Client: The target is a DUF2750 domain-containing protein: MSQSGAEAAAFFRDVSQNSAVWLVRDDDGSPTHLSADGTRSLPFWSTSSRAQRAAKIWGHGLRIDSMALDTWCDHVLPDAARDGLVIGINWSGPRLVGWSFTPDEVVNRLAAARTVT

My starting binder is a nanobody: EVQLVESGGGVVQPGGSLRLSCAASGFLLSISNLYWYRQAAGIERELIASIKSSGRIDYVKSVKGRFTISRDNSENTMYLQMNSLRAEDTGLYYCAKARFYKRGGERLSPDDYLYWGQGTLVTVSS

Predicted starting complex, target first:
């Protein structure tokens, strides 16, 4: 299993268990990443330690923040869909690489993770 | 879906005070970047105050020290307390919101990404 695949699997398990989603931001908001193909990603992390490592790597004075999983699902995912964004999942490493999913794919994967309980 | 409804405008004498409200529905204030704008007759809308989802607050010079922006997340309502009102404060006051994430580029047109209320009229006259 690739490191990115393992990190993505951990995301859905962790947020389902902890009911929280982590992000990095400054006073104006969270950064996004534009891929060469024109796709824009908004990344999130499943734990505070993952987000803290990502904030340090991204730099620019970013800090971590969190929100409840239900708030994220009910408000952030629909907003991202309206804006044509995809969701970055547990991006890591010196270049902050990882999987991105559409908001609909995220909802489906969360639903699958929740039914395992 | 997303709606913003301003209230609290009215007629007041110079030196007076008003408190504007912006009731939000279809979204949470706590995860939004929020703004007050005003528009005098024949002039473009101007940003006057902002409160970011982070809690950061900024004002333009012409209102700083006289106006106070705040929010009550439990009532999903933003406020603008306006003190020491002057004739030049007369105008239509709008609340607006943006998301907490950056869509790239530093310079976004407000009309491209902001959701707007209908406005509430403030008249300061002697």
């Amino acid at each position: 299993m690739s490191q990115s695949g393992a990190e993505a699997a951990a995301f859905f398990r962790d947020v389902s268990q902890n009911s929280a989603v982590w992000l990095v931001r400054d006073d104006d908001g969270s950064p996004t990443h534009l891929s060469a193909d024109g796709t824009r990603s908004l990344p999130f992390w499943s734990t505070s330690s993952r987000a803290q490592r990502a904030a340090k790597i991204w730099g620019h004075g970013l800090r971590i923040d969190s929100m409840a999983l239900d708030t994220w699902c009910d408000h952030v995912l629909p907003d991202a869909a309206r804006d044509g964004l995809v969701i970055g999942i547990n991006w890591s490493g010196p270049r902050l690489v990882g999987w991105s999913f559409t908001p609909d794919e995220v909802v489906n994967r969360l639903a699958a993770a929740r039914t395992v309980t | 879906e997303v709606q913003l409804v301003e209230s609290g405008g009215g007629v007041v004498q110079p030196g007076g005070s008003l408190r504007l409200s912006c009731a939000a529905s279809g979204f949470l204030l706590s995860i939004s970047n929020l703004y007050w704008y005003r528009q005098a007759a024949g002039i473009e809308r101007e940003l006057i105050a902002s409160i970011k989802s982070s809690g950061r607050i900024d004002y333009v010079k012409s209102v700083k020290g006289r106006f106070t922006i705040s929010r009550d997340n439990s009532e999903n309502t933003m406020y603008l307390q306006m003190n020491s009102l002057r004739a030049e404060d007369t105008g239509l006051y709008y609340c607006a919101k943006a998301r907490f994430y950056k869509r790239g580029g530093e310079r976004l047109s407000p009309d491209d990404y902001l959701y707007w209320g209908q406005g509430t009229l403030v008249t300061v006259s002697s």

Where does it sit?

Consultant: Across the target's acidic D26–D28 loop and a helical stretch carrying H75, D79 and D83. All structures and outcomes here are computed predictions, not measurements. Numbering runs sequentially along each chain.

Client: Which direction does binding move with L28T, in CDR1?

Consultant: Downward, as predicted. Leucine rests against target H75, while threonine only grazes T71 and H75, suggesting that the larger nonpolar side chain helps.

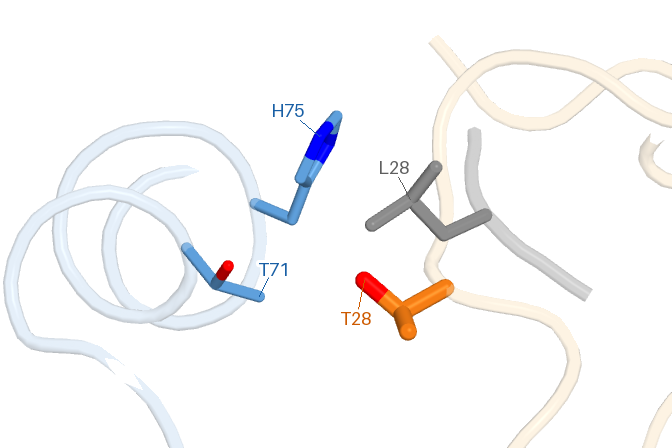
L28T, old side chain gray and new orange, with target T71 and H75 in blue. Each close-up shows one of several predicted models, with close polar atoms joined by dashes; the text goes by what most predictions agree on, which may be fewer bonds.

Client: Is N33S in CDR1 with S54K in CDR2 enhancing, neutral or detrimental?

Consultant: Strongly detrimental in the prediction. Binder N33 and S54 originally hydrogen-bond to the backbone of target D28 and D27, respectively. This candidate has no reliable placement, and neither mutation can be blamed alone.

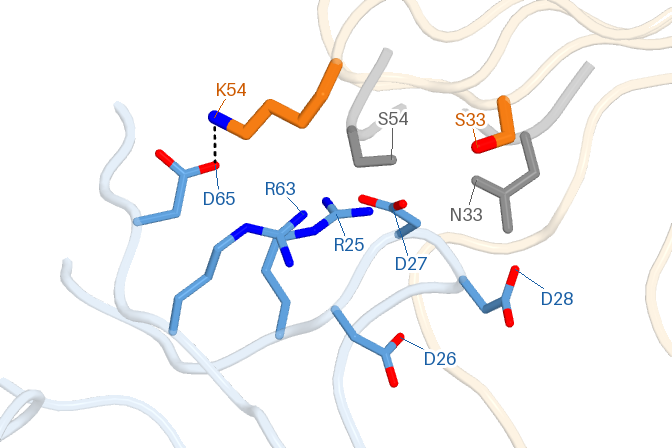
N33S and S54K near target D27 and D28.

Client: How would a binder carrying L28Q and CDR3's F100I fare?

Consultant: Likely worse. Glutamine trades target H75 for T71. Isoleucine keeps the backbone bond to target S30 and touches V76, but loses phenylalanine's packing against S30 and F44. Either loss could matter.

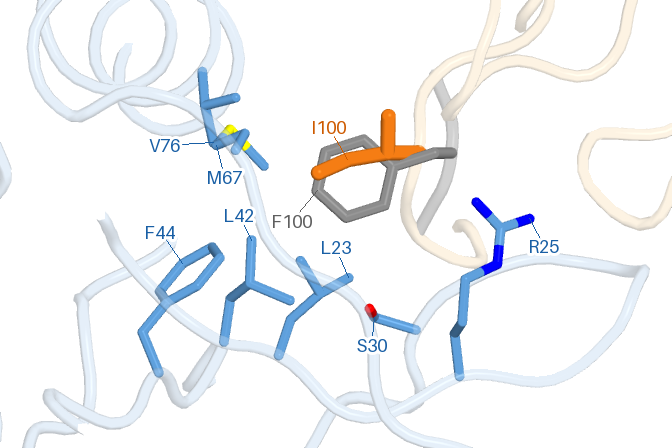
F100I near target S30, F44 and V76.

Client: Which way does binding move with K102S, in CDR3?

Consultant: Downward, in the model. Serine preserves the backbone bonds to target S30 and T32, but gives up lysine's salt bridge to D26 and packing along D28–S30, which probably support this pose.

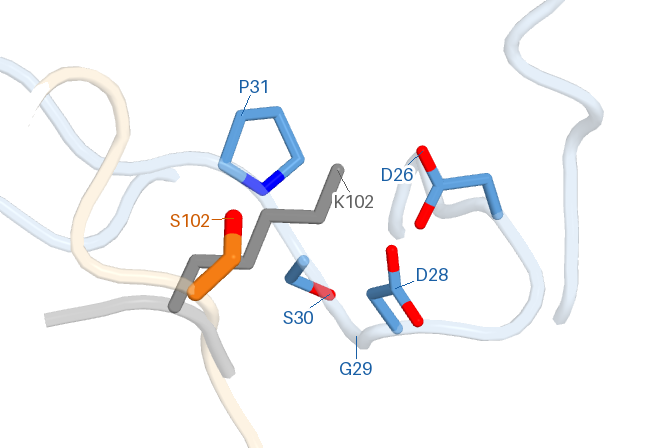
K102S beside target D26, D28 and S30.

Client: How would you classify F100A with Y101D?

Consultant: As a predicted enhancement, making this the running best. The pose shifts. The aromatics lay against target F44, V76, L42 and L85; now alanine touches D79 and bonds through its backbone to D83, while aspartate pairs with target R40. Neither mutation earns separate credit.

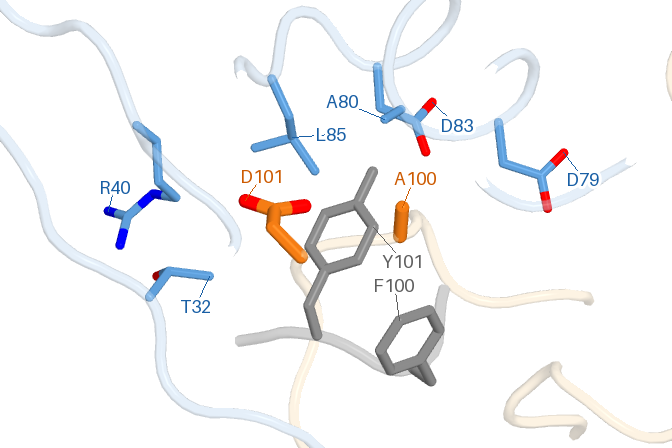
F100A and Y101D near target R40, D79 and D83, with the old binder laid onto the new pose.

Client: How would CDR3's D111L fare against that running best?

Consultant: Likely far worse, with no dependable pose. Binder D111 has no stable target contact, so the contacts leave this unexplained.

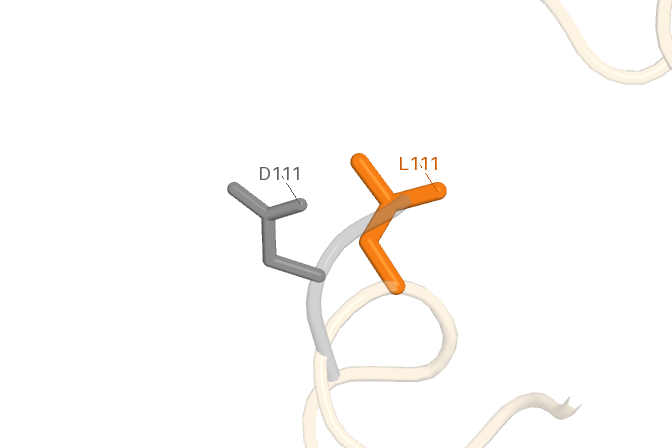
D111L laid onto the earlier pose, with no target residue close enough to draw.

Client: Where does binding go with K102S and R103G together?

Consultant: Upward, by prediction, and both carry forward. Binder K102 now only grazes target D28, so it may have little left to lose. Binder R103 gives up a salt bridge to target D26, and both replacements merely brush D28–S30. The contacts don't explain the gain.

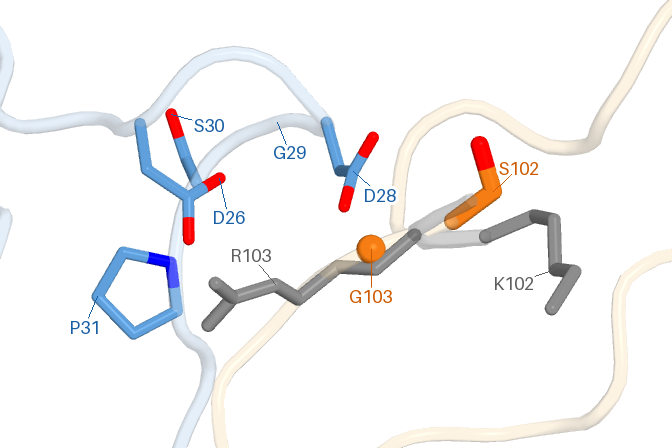
K102S and R103G along target D26, D28 and S30.

Client: Is D101Y enhancing, neutral or detrimental?

Consultant: Detrimental, as modelled. Tyrosine still touches target R40 but loses the salt bridge and L85 contact, and binder A100 loses its bond to target D83. The bulky ring may fit this pose poorly.

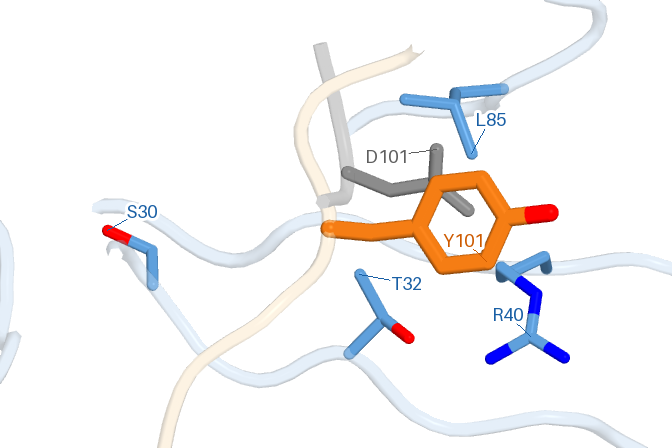
D101Y near target R40 and L85.

Client: Were CDR3 to carry K97R, how would it fare?

Consultant: Likely far worse. Lysine scarcely reaches target D79. Arginine forms a salt bridge there but approaches positive R82, which loses contact with binder Y115. Repulsion and lost packing may outweigh the new pairing.

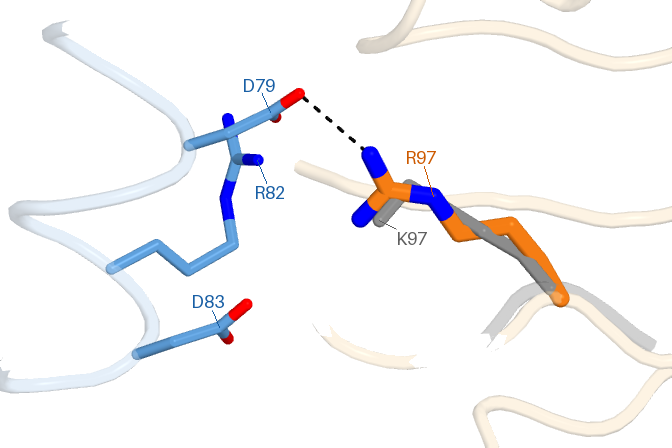
K97R beside target D79, R82 and D83.

Client: Which direction does binding take with CDR2's R56S plus D101Y?

Consultant: Sharply downward, in the prediction. Binder R56 lay against target D27, and binder D101 paired with target R40; this candidate cannot be placed confidently. D101Y alone costs less, suggesting R56S adds harm.

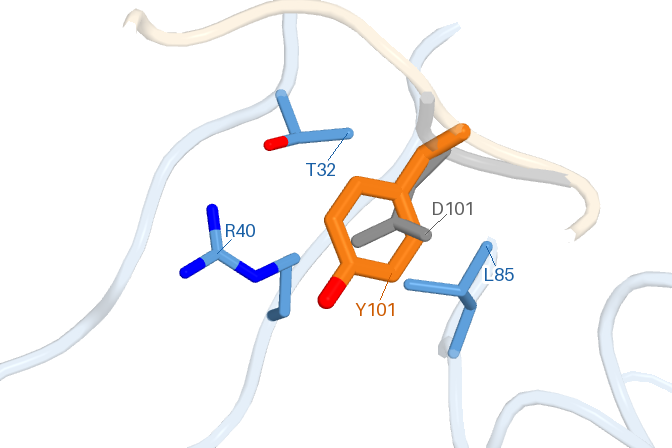
D101Y with target T32, R40 and L85.

Client: How would you classify S53D in CDR2 with E106Y in CDR3?

Consultant: Strongly detrimental to predicted affinity. Aspartate turns serine's hydrogen bond with target R25 into a salt bridge, and tyrosine leans on target R40, which glutamate only skimmed. These apparent gains don't explain the decline.

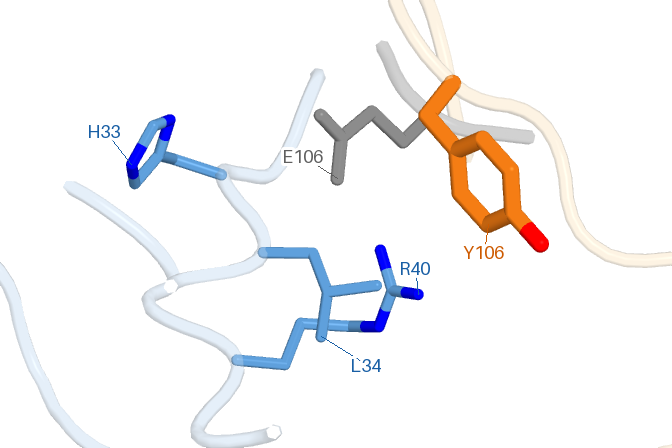
E106Y near target H33, L34 and R40.

Client: How would a candidate with A100F and D112E compare?

Consultant: Likely far worse. Phenylalanine exchanges alanine's contact with target D79 for L42 and L85, while binder D101 stops packing against target R40. Binder position 112 makes no lasting contact either way. Bulk may disturb CDR3, though neither mutation is isolated.

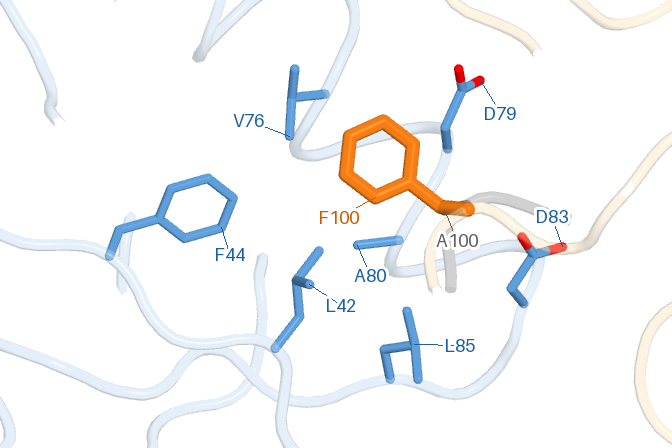
A100F among target L42, D79 and L85.

Client: Where does binding move with G105F and Y115Q, both in CDR3?

Consultant: Steeply downward, as computed. Binder G105 brushed target S30 and P31, while binder Y115 lay against target R82 and hydrogen-bonded to D83. No trustworthy pose emerges, so the cause stays uncertain.

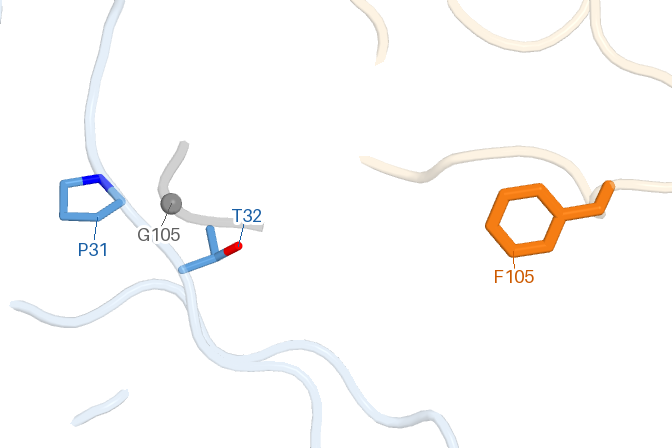
G105F laid onto the earlier pose, near target P31 and T32.

Client: Is S54G with CDR3's R107Y enhancing, neutral or detrimental?

Consultant: Strongly detrimental, the model predicts. Glycine still bonds to target D27's backbone but lacks serine's packing. Tyrosine forfeits arginine's salt bridge to target D26, and binder K52 loses its own to D28. Weaker charge pairing with this acidic loop is a plausible cause.

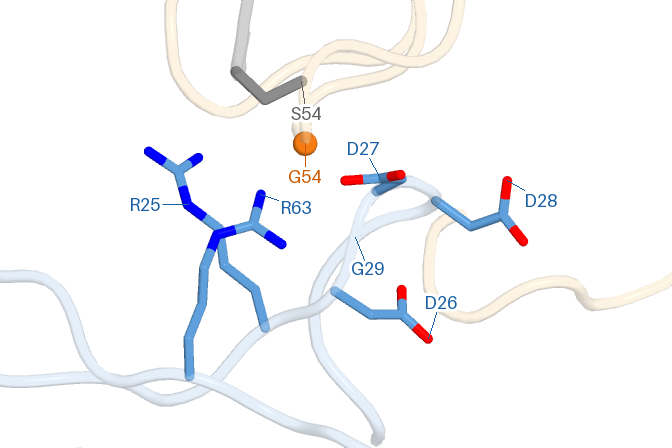
S54G near target D27, D28 and R63.

Client: Were the binder to carry D101G, how would it fare?

Consultant: Likely better, and it becomes the running best. Glycine surrenders aspartate's contacts with target R40 and L85, only grazing S30, T32 and L42, while binder R56 gains a salt bridge to target D28. Since glycine beats aspartate and aspartate beats tyrosine, smallness or flexibility may matter more here than charge.

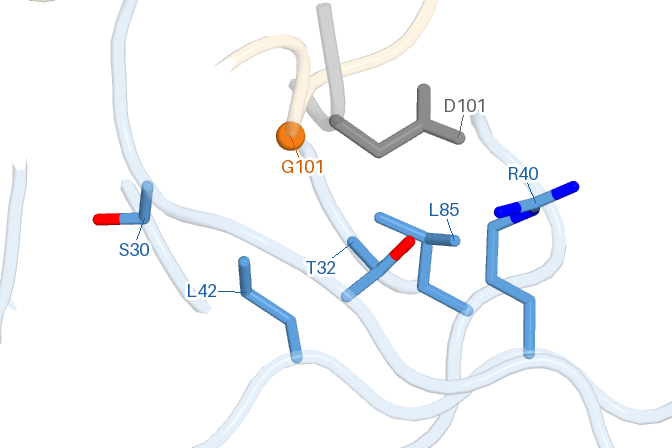
D101G near target S30, T32, R40 and L42.

Client: Which design is best overall?

Consultant: The one carrying F100A, Y101G, K102S and R103G relative to the start: EVQLVESGGGVVQPGGSLRLSCAASGFLLSISNLYWYRQAAGIERELIASIKSSGRIDYVKSVKGRFTISRDNSENTMYLQMNSLRAEDTGLYYCAKARAGSGGGERLSPDDYLYWGQGTLVTVSS

It is predicted to bind far better than the starting nanobody, with a confidently modelled interface.

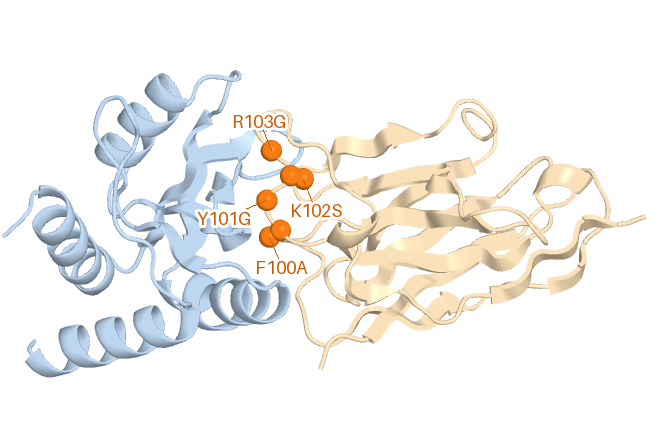
The final complex, target pale blue and binder pale orange, with changed side chains as orange spheres.

Client: What does this target want from a binder?

Consultant: The predictions favor nonpolar binder L28 and I31 against target H75. Around target R25–D28, they favor hydrogen bonding from binder N33, S53 and S54, and positive charge from K52 and R56. In CDR3, K97 pairs with target D83, and E106 with target R40. Small residues at binder positions 100–104 appear to let the backbone bond to target D26, S30, H60 and D83.

They disfavor restoring aromatic bulk to that stretch once the pose has shifted, and the binder mutations L28T, K97R and D111L. An extra salt bridge alone is no assurance of better predicted binding.